# Fitting an antibody Fv to a helical face of polyprenyl synthetase

This helical site on a Pseudomonadaceae polyprenyl synthetase mixes exposed leucines with acidic, basic and amide side chains. A binder has to cover the hydrophobic patches while offering partners to the polar groups it removes from water. All structures and binding outcomes here were computed, and none was measured experimentally.

Target: MQVYARAIGLAFQVQDDILDVESDTATLGKRQGADIARDKPTYPALLGLEAAKHYALELRDQALQALSPFDAAAEPLRQLARYIVERRH

Starting Fv: VH: QVQLKESGPGLVAPSQSLSITCTVSGFSLTSNQVSWIRQPPGKGLEWLGVIYSDGEKVYNSAFLSRLSISKDNSKSQVFLKMNSLQTDDTAIYYCVRGLFSENAVWGAGTTVTVSS VL: DVLMTQTPLSLPVSLGDQASISCRSSQSLSPSNIGNFFEWYLQKPGQSPQLLIYKISNRASGVPDRFSGSGSGTDFTLKINRVEAEDLGLYYCFQFYYPSKTFGGGTKLEIK

Backbone model:
Amino acid sequence: MQVYARAIGLAFQVQDDILDVESDTATLGKRQGADIARDKPTYPALLGLEAAKHYALELRDQALQALSPFDAAAEPLRQLARYIVERRH
Amino acid sequence: QVQLKESGPGLVAPSQSLSITCTVSGFSLTSNQVSWIRQPPGKGLEWLGVIYSDGEKVYNSAFLSRLSISKDNSKSQVFLKMNSLQTDDTAIYYCVRGLFSENAVWGAGTTVTVSS
Amino acid sequence: DVLMTQTPLSLPVSLGDQASISCRSSQSLSPSNIGNFFEWYLQKPGQSPQLLIYKISNRASGVPDRFSGSGSGTDFTLKINRVEAEDLGLYYCFQFYYPSKTFGGGTKLEIK
Repeated sequence: MQVYARAIGLAFQVQDDILDVESDTATLGKRQGADIARDKPTYPALLGLEAAKHYALELRDQALQALSPFDAAAEPLRQLARYIVERRH
Repeated sequence: QVQLKESGPGLVAPSQSLSITCTVSGFSLTSNQVSWIRQPPGKGLEWLGVIYSDGEKVYNSAFLSRLSISKDNSKSQVFLKMNSLQTDDTAIYYCVRGLFSENAVWGAGTTVTVSS
Repeated sequence: DVLMTQTPLSLPVSLGDQASISCRSSQSLSPSNIGNFFEWYLQKPGQSPQLLIYKISNRASGVPDRFSGSGSGTDFTLKINRVEAEDLGLYYCFQFYYPSKTFGGGTKLEIK
């Protein structure tokens, strides 16, 4: 469970950062530059957008793998891990 | 118990295609990612690519034009296909569950020799 | 792609010696000092590779405390305090920070 919780928490953060960058790309790059310049590094800025998307998939699968010892009672946690990476909001 | 077993052709002629099947047990392909790695004789390890639990794939850029990874979740099988084989594609080929985690499990590998 | 350069390529030792293996990446692997993307593997003769060190410095389950890992950015080191016969084999560093994952070229730890 500690592995699951850590992977899920980071996956939330990485996915939120991905969604922020993709939302801001349509408005202009200068807002993205201003956010980065505020000394709040985001995972898309640290890893590049493509690498960040793959890292989110890796974190989801680490969370799912951590749930391998558990039965169908853990299915809501598996669905949460999948939802985090698939969500648009 | 988590296990992976590679099954391949053994000997393949140059210019032909390679097909290897990784049959897995003890885990679900809908909850685990699987990577392919090879090791040419007397050389180091070479990561070929990964297929994630949702079917998304990432390939080593050096192999992008001729490598394909797929799976059948219901049969517990992961497939590697590589086109246009050359003699330097001779290697041991491994499938690995969870390579990017602290709990990676490796298959025993299957040797593929590319020779005329 | 990220090139992972290991030195030395061959490391002859006597049993009981200290051993040190270096891995240098062509690009930074941990710009924020979080080393989640770097591992060391050991391949003993006739066996599949096995995880030795994860997250730069954490020993995998069952790995003796004579093994230690360190480093950041582009420079990483594996040390073996007192080499035993079971430690002989091929050592590989591995990065998965970038989408295209790469192993180092390997270091053969062998008896003088």

Residues are numbered sequentially along each chain, not by an antibody scheme. Each design was made from and compared with the template, the best design so far.

## CDR-H2 and the light-chain leucine patch

Design 1 combined heavy-chain S53Y+V58S+G98N. S53 had hydrogen-bonded to target D61, V58 had rested on target H54, and G98 had grazed target Q65. Predicted binding was weaker. No reliable pose emerged, though losing the serine hydroxyl was a plausible cause.

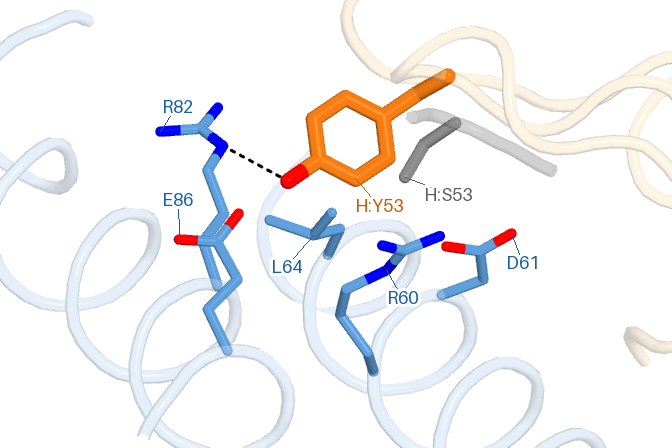
Heavy-chain S53Y near target R60, D61 and L64, with the old side chain gray, the new one orange and target residues blue. Here and below, any dashes link polar atoms that lie close in one sampled model; a bond that most other predictions lack is treated as absent in the text.

Design 2 made light-chain Y97L, replacing a tyrosine that lay against target L47 and hydrogen-bonded to the target L46 backbone. It ranked higher and became the template. Leucine kept the L47 contact without the hydrogen bond, suggesting that an aliphatic side chain suited this patch.

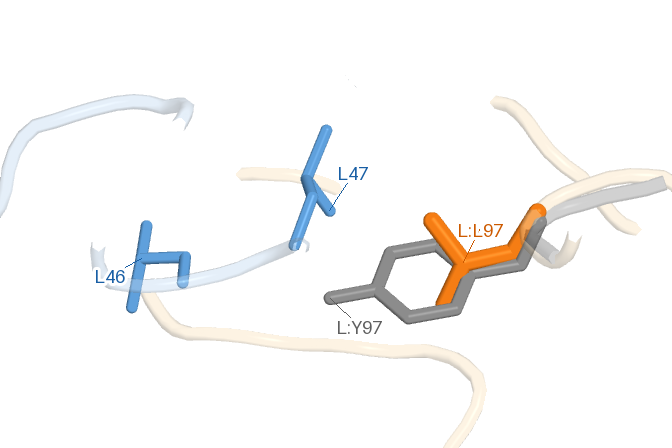
Light-chain Y97L beside target L46 and L47.

Design 3 paired heavy-chain S53M with light-chain P31V. In the template, S53 hydrogen-bonded to both target R60 and D61, while P31 skimmed target L46 and L47. The pair ranked far worse. Its placement was uncertain, but methionine could not have replaced the hydroxyl's bonds.

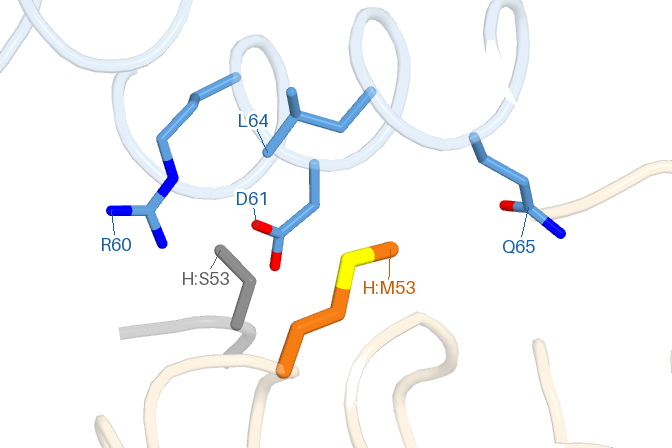
Heavy-chain S53M with target R60, D61, L64 and Q65.

Design 4 carried heavy-chain S53G+V58A and light-chain F96I. S53 had bridged target R60 and D61, V58 had met target H54, and F96 had no consistent target contact. By the model, it was much less likely to bind. Without a dependable pose, the three effects could not be separated.

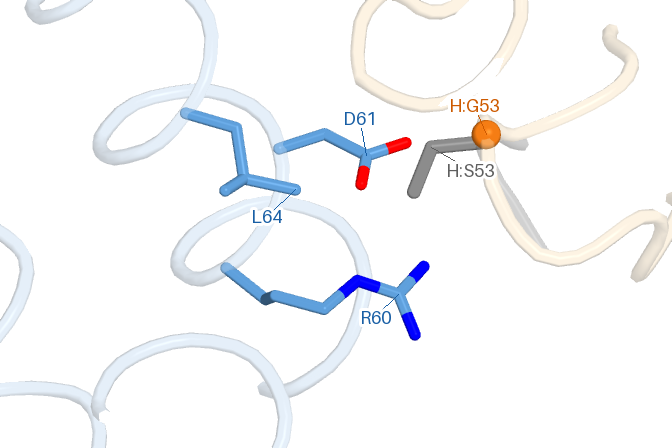
Heavy-chain S53G, overlaid on the template's pose, near target R60, D61 and L64.

## The heavy chain around target L57, E58 and D61

Design 5 introduced heavy-chain Y52D+S101W and light-chain F37W. Y52 had covered target L57 and E58, hydrogen-bonding to the latter; S101 had bonded to target Q65, and F37 had leaned on target Y55. Predicted binding was far weaker, with no settled pose. Trading a ring for a carboxylate beside acidic E58 may have contributed.

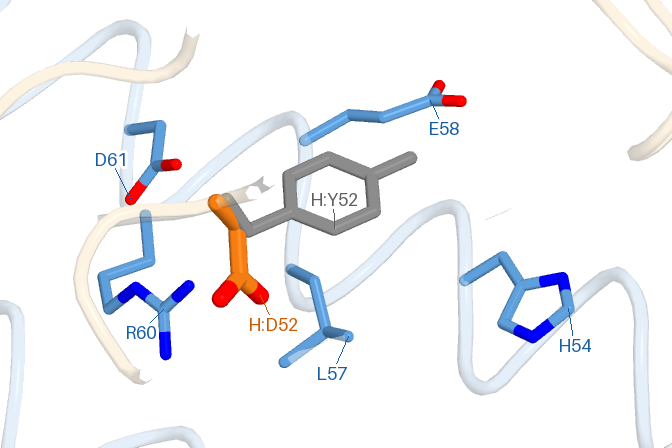
Heavy-chain Y52D, overlaid on the template's pose, near target L57, E58 and D61.

In design 6, heavy-chain Q33A shortened a glutamine that packed against target D61. This mutation was predicted to impair binding severely. The complex could not be placed reliably, so the glutamine's packing may have mattered in this template.

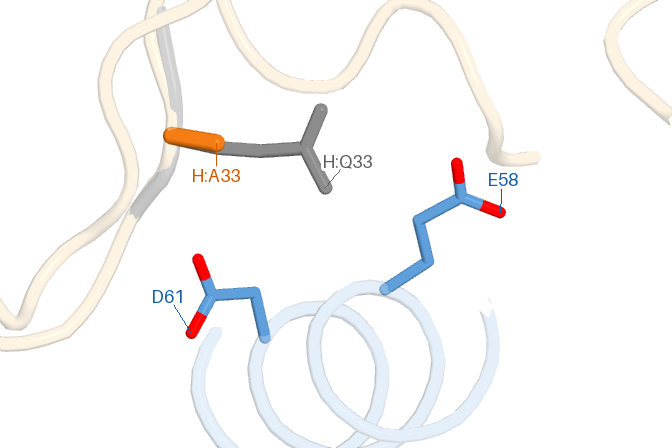
Heavy-chain Q33A, overlaid on the template's pose, near target E58 and D61.

Design 7 joined heavy-chain E56R to light-chain P99A. E56 had lain against target L57, and P99 against target A51 and H54. It ranked better, and both mutations entered the template. R56 kept the L57 contact and formed a salt bridge with target E86, a likely but unisolated source of the gain. A99 touched its neighbors only lightly, heavy-chain S101 lost its bond to target Q65, and acidic heavy-chain D54 now sat near E86.

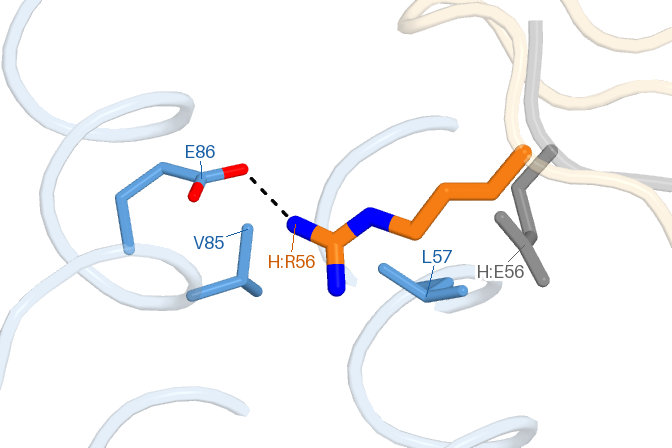
Heavy-chain E56R with target L57, V85 and E86.

Design 8 used heavy-chain Y52M and light-chain F37L, removing the ring over target L57 and E58 and the ring against target Y55. It ranked far lower. No trustworthy pose resulted; aliphatic side chains perhaps could not reproduce the flat packing of one or both rings.

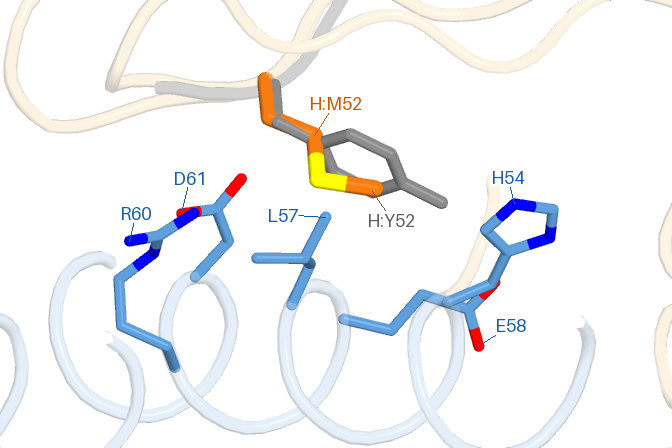
Heavy-chain Y52M, overlaid on the template's pose, near target L57, E58 and D61.

## CDR-H1, CDR-L1 and the CDR-H2 tip

Design 9 combined heavy-chain S53N, at the contact with target R60 and D61, and light-chain S32F, where serine had brushed target L46. Predicted binding was much weaker and the pose unresolved. Asparagine, although polar, may have lacked serine's fit, but the phenylalanine could also have interfered.

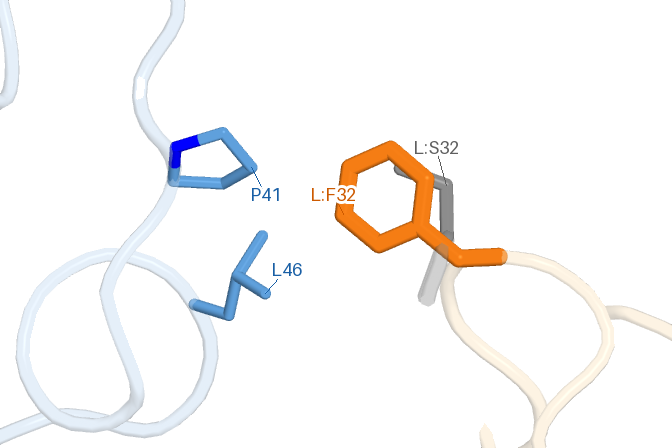
Light-chain S32F, overlaid on the template's pose, near target P41 and L46.

Design 10 made heavy-chain S31L+R56N+N103T. S31 had lightly touched target D61, L64, Q65 and R82, R56 had engaged target L57 and E86, and N103 had grazed Q65. It ranked about the same, and the template stayed. L31 packed against L64 and made a backbone hydrogen bond with Q65, which T103 also bonded. These gains may have offset the loss of the E86 salt bridge and of the backbone bond from heavy-chain T30 to R82.

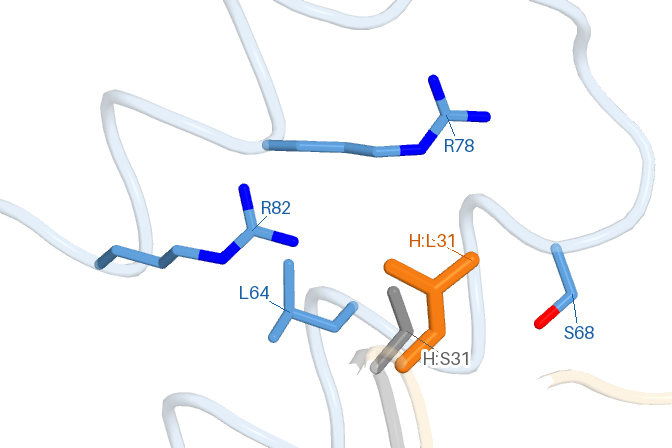
Heavy-chain S31L with target L64, S68, R78 and R82.

Design 11 paired heavy-chain S53D with light-chain F37L, changing the partner of target R60 and D61 and that of target Y55. The model found it far less likely to bind and gave no firm pose. Repulsion between the new aspartate and D61 was one possible reason.

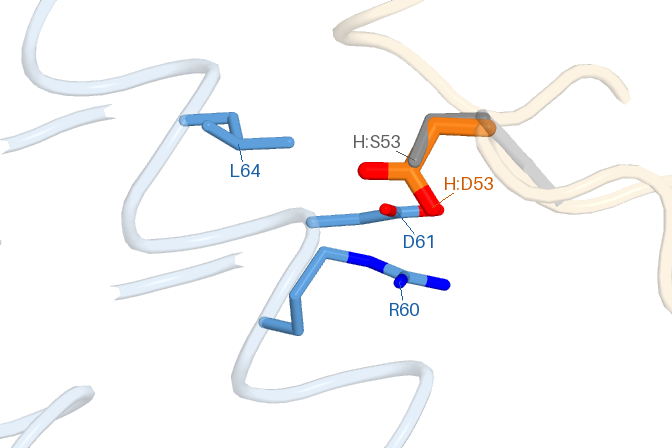
Heavy-chain S53D, overlaid on the template's pose, near target R60, D61 and L64.

Design 12, light-chain I34L, altered a residue nestled against target Y43, L46 and L47. Predicted binding was essentially unchanged, and the mutation was not kept. Leucine reached the same residues, so the patch apparently accepted either isomer.

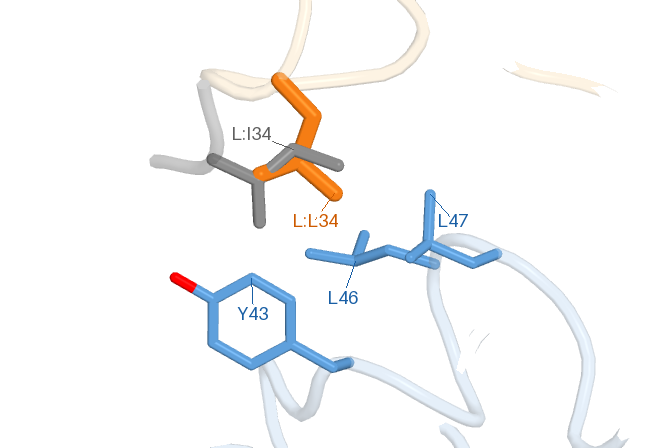
Light-chain I34L with target Y43, L46 and L47.

## The heavy-chain loops from target H54 to Q65

Design 13 carried heavy-chain Q33Y+D54N. Q33 had rested on target D61, while D54 had formed a salt bridge with target R60, close to target E86. It ranked far worse and lacked a convincing pose. Any relief of repulsion from E86 was presumably outweighed by the lost salt bridge, the tyrosine's bulk, or both.

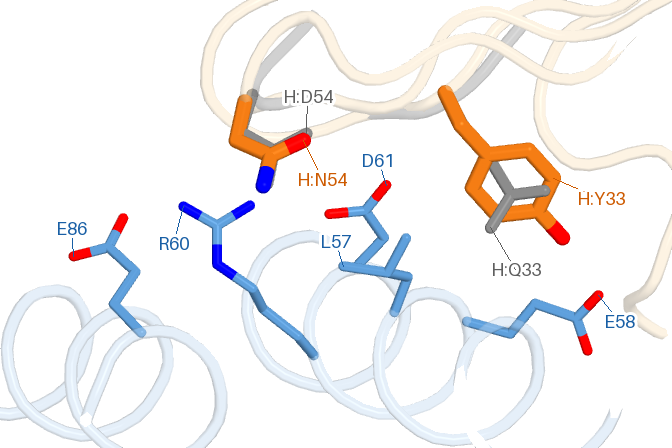
Heavy-chain Q33Y+D54N with target R60, D61 and E86.

Design 14 made heavy-chain S53G alone, deleting the side chain that served target R60 and D61. Predicted binding was far weaker, and the pose was uncertain. Glycine adds no bulk, so the loss pointed to the missing hydroxyl or a looser loop.

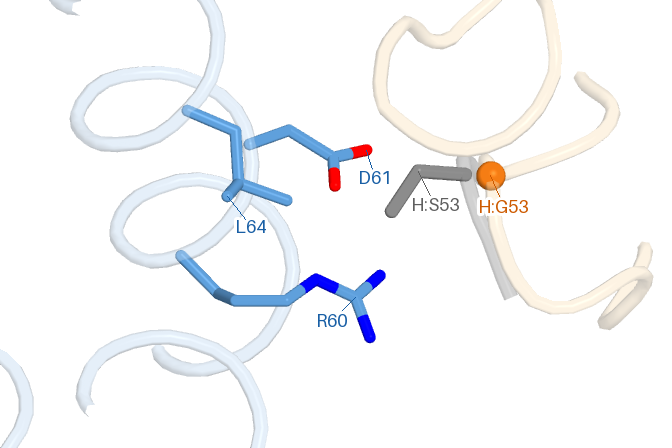
Heavy-chain S53G with target R60, D61 and L64.

In design 15, heavy-chain Y52I replaced the tyrosine lying across target L57 and E58. The mutation was predicted to impair binding greatly. No secure pose was found, but hydrophobicity alone seemed insufficient here.

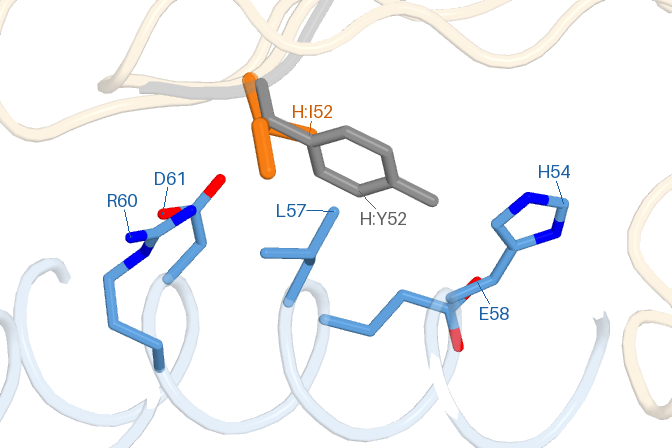
Heavy-chain Y52I, overlaid on the template's pose, near target L57, E58 and D61.

Design 16 combined heavy-chain Y52Q with light-chain S32P+I34A. Y52 had covered target L57 and E58, S32 had skimmed target L46, and I34 had met target Y43, L46 and L47. It ranked much lower, without a clear pose. Reduced packing on either chain could have been responsible.

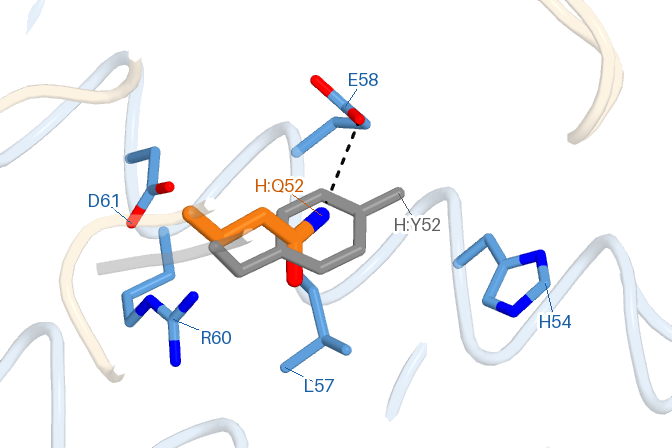
Heavy-chain Y52Q with target L57, E58 and D61.

Design 17 introduced heavy-chain D54T+F100I+S101A. D54 had paired with target R60, F100 had pressed on target E58, and S101 had brushed target Q62 and Q65. By the model, binding became far less likely. The geometry remained undetermined, though losing the salt bridge or the ring offered possible explanations.

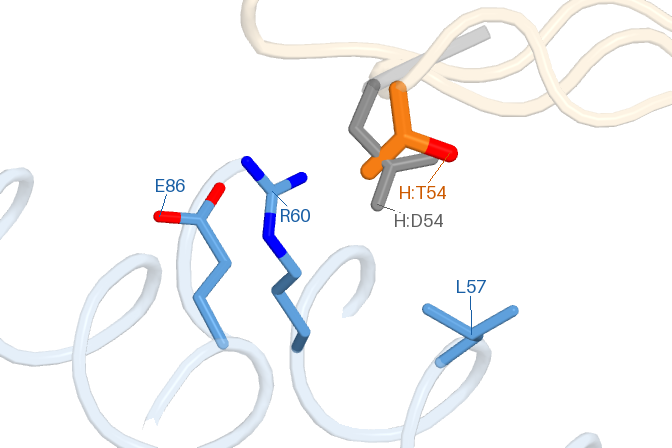
Heavy-chain D54T with target L57, R60 and E86.

Design 18 made heavy-chain Q33A+V58P+G98S. Q33 had packed against target D61 and V58 against target H54, while G98 had only just reached target Q65. Predicted binding was stronger, and this became the template. A33 scarcely met D61, P58 kept the H54 contact, and S98 hydrogen-bonded to Q65. Elsewhere in the heavy chain, N32 gained a bond to Q65 and S31 settled against target L64, while T30 lost its bond to target R82 and R97 its packing against Q65. Since Q33A alone had ranked far worse, the new contacts or a proline-stiffened loop may have compensated, but no single mutation could be credited.

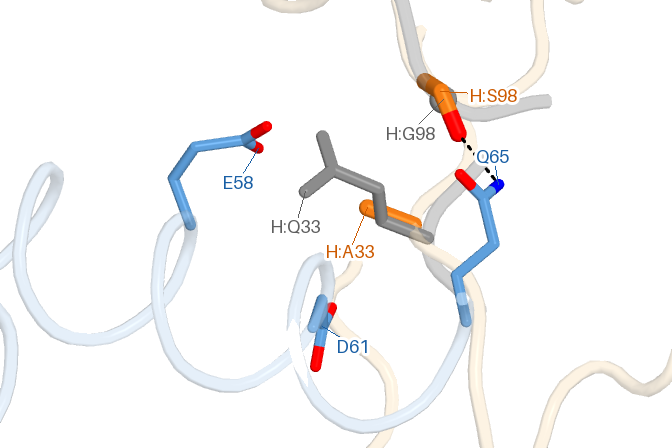
Heavy-chain Q33A+G98S with target E58, D61 and Q65.

## The whole interface

Design 18 was the best overall and ranked far higher than the start, with a confidently predicted interface. It carried heavy-chain Q33A+E56R+V58P+G98S and light-chain Y97L+P99A.

Final Fv: VH: QVQLKESGPGLVAPSQSLSITCTVSGFSLTSNAVSWIRQPPGKGLEWLGVIYSDGRKPYNSAFLSRLSISKDNSKSQVFLKMNSLQTDDTAIYYCVRSLFSENAVWGAGTTVTVSS VL: DVLMTQTPLSLPVSLGDQASISCRSSQSLSPSNIGNFFEWYLQKPGQSPQLLIYKISNRASGVPDRFSGSGSGTDFTLKINRVEAEDLGLYYCFQFLYASKTFGGGTKLEIK

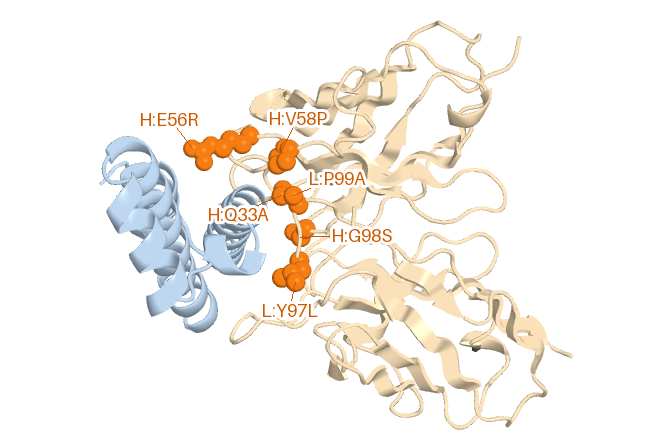
The final complex, with the target pale blue, the binder pale orange and side chains that differ from the start as orange spheres.

The predictions favored an interface centered on CDR-H2: heavy-chain Y52 laying a ring over target L57 and E58, S53 offering a small hydroxyl to target R60 and D61, and D54 supplying a carboxylate to R60. Every design that changed one of these ranked lower, although only positions 52 and 53 were tested alone.

Around that center, the favored combinations placed a cation at heavy-chain 56 for target E86 and hydrogen-bonding groups at heavy-chain 32 and 98 for target Q65. The patch around target L47 suited aliphatic residues at light-chain 34 and 97. Rings at heavy-chain 100 and light-chain 37 stayed against target E58 and Y55, respectively, but were never changed in isolation.

The predictions argued against removing the ring at heavy-chain 52, enlarging or deleting the side chain at 53, neutralizing 54, or shortening 33 without accompanying mutations.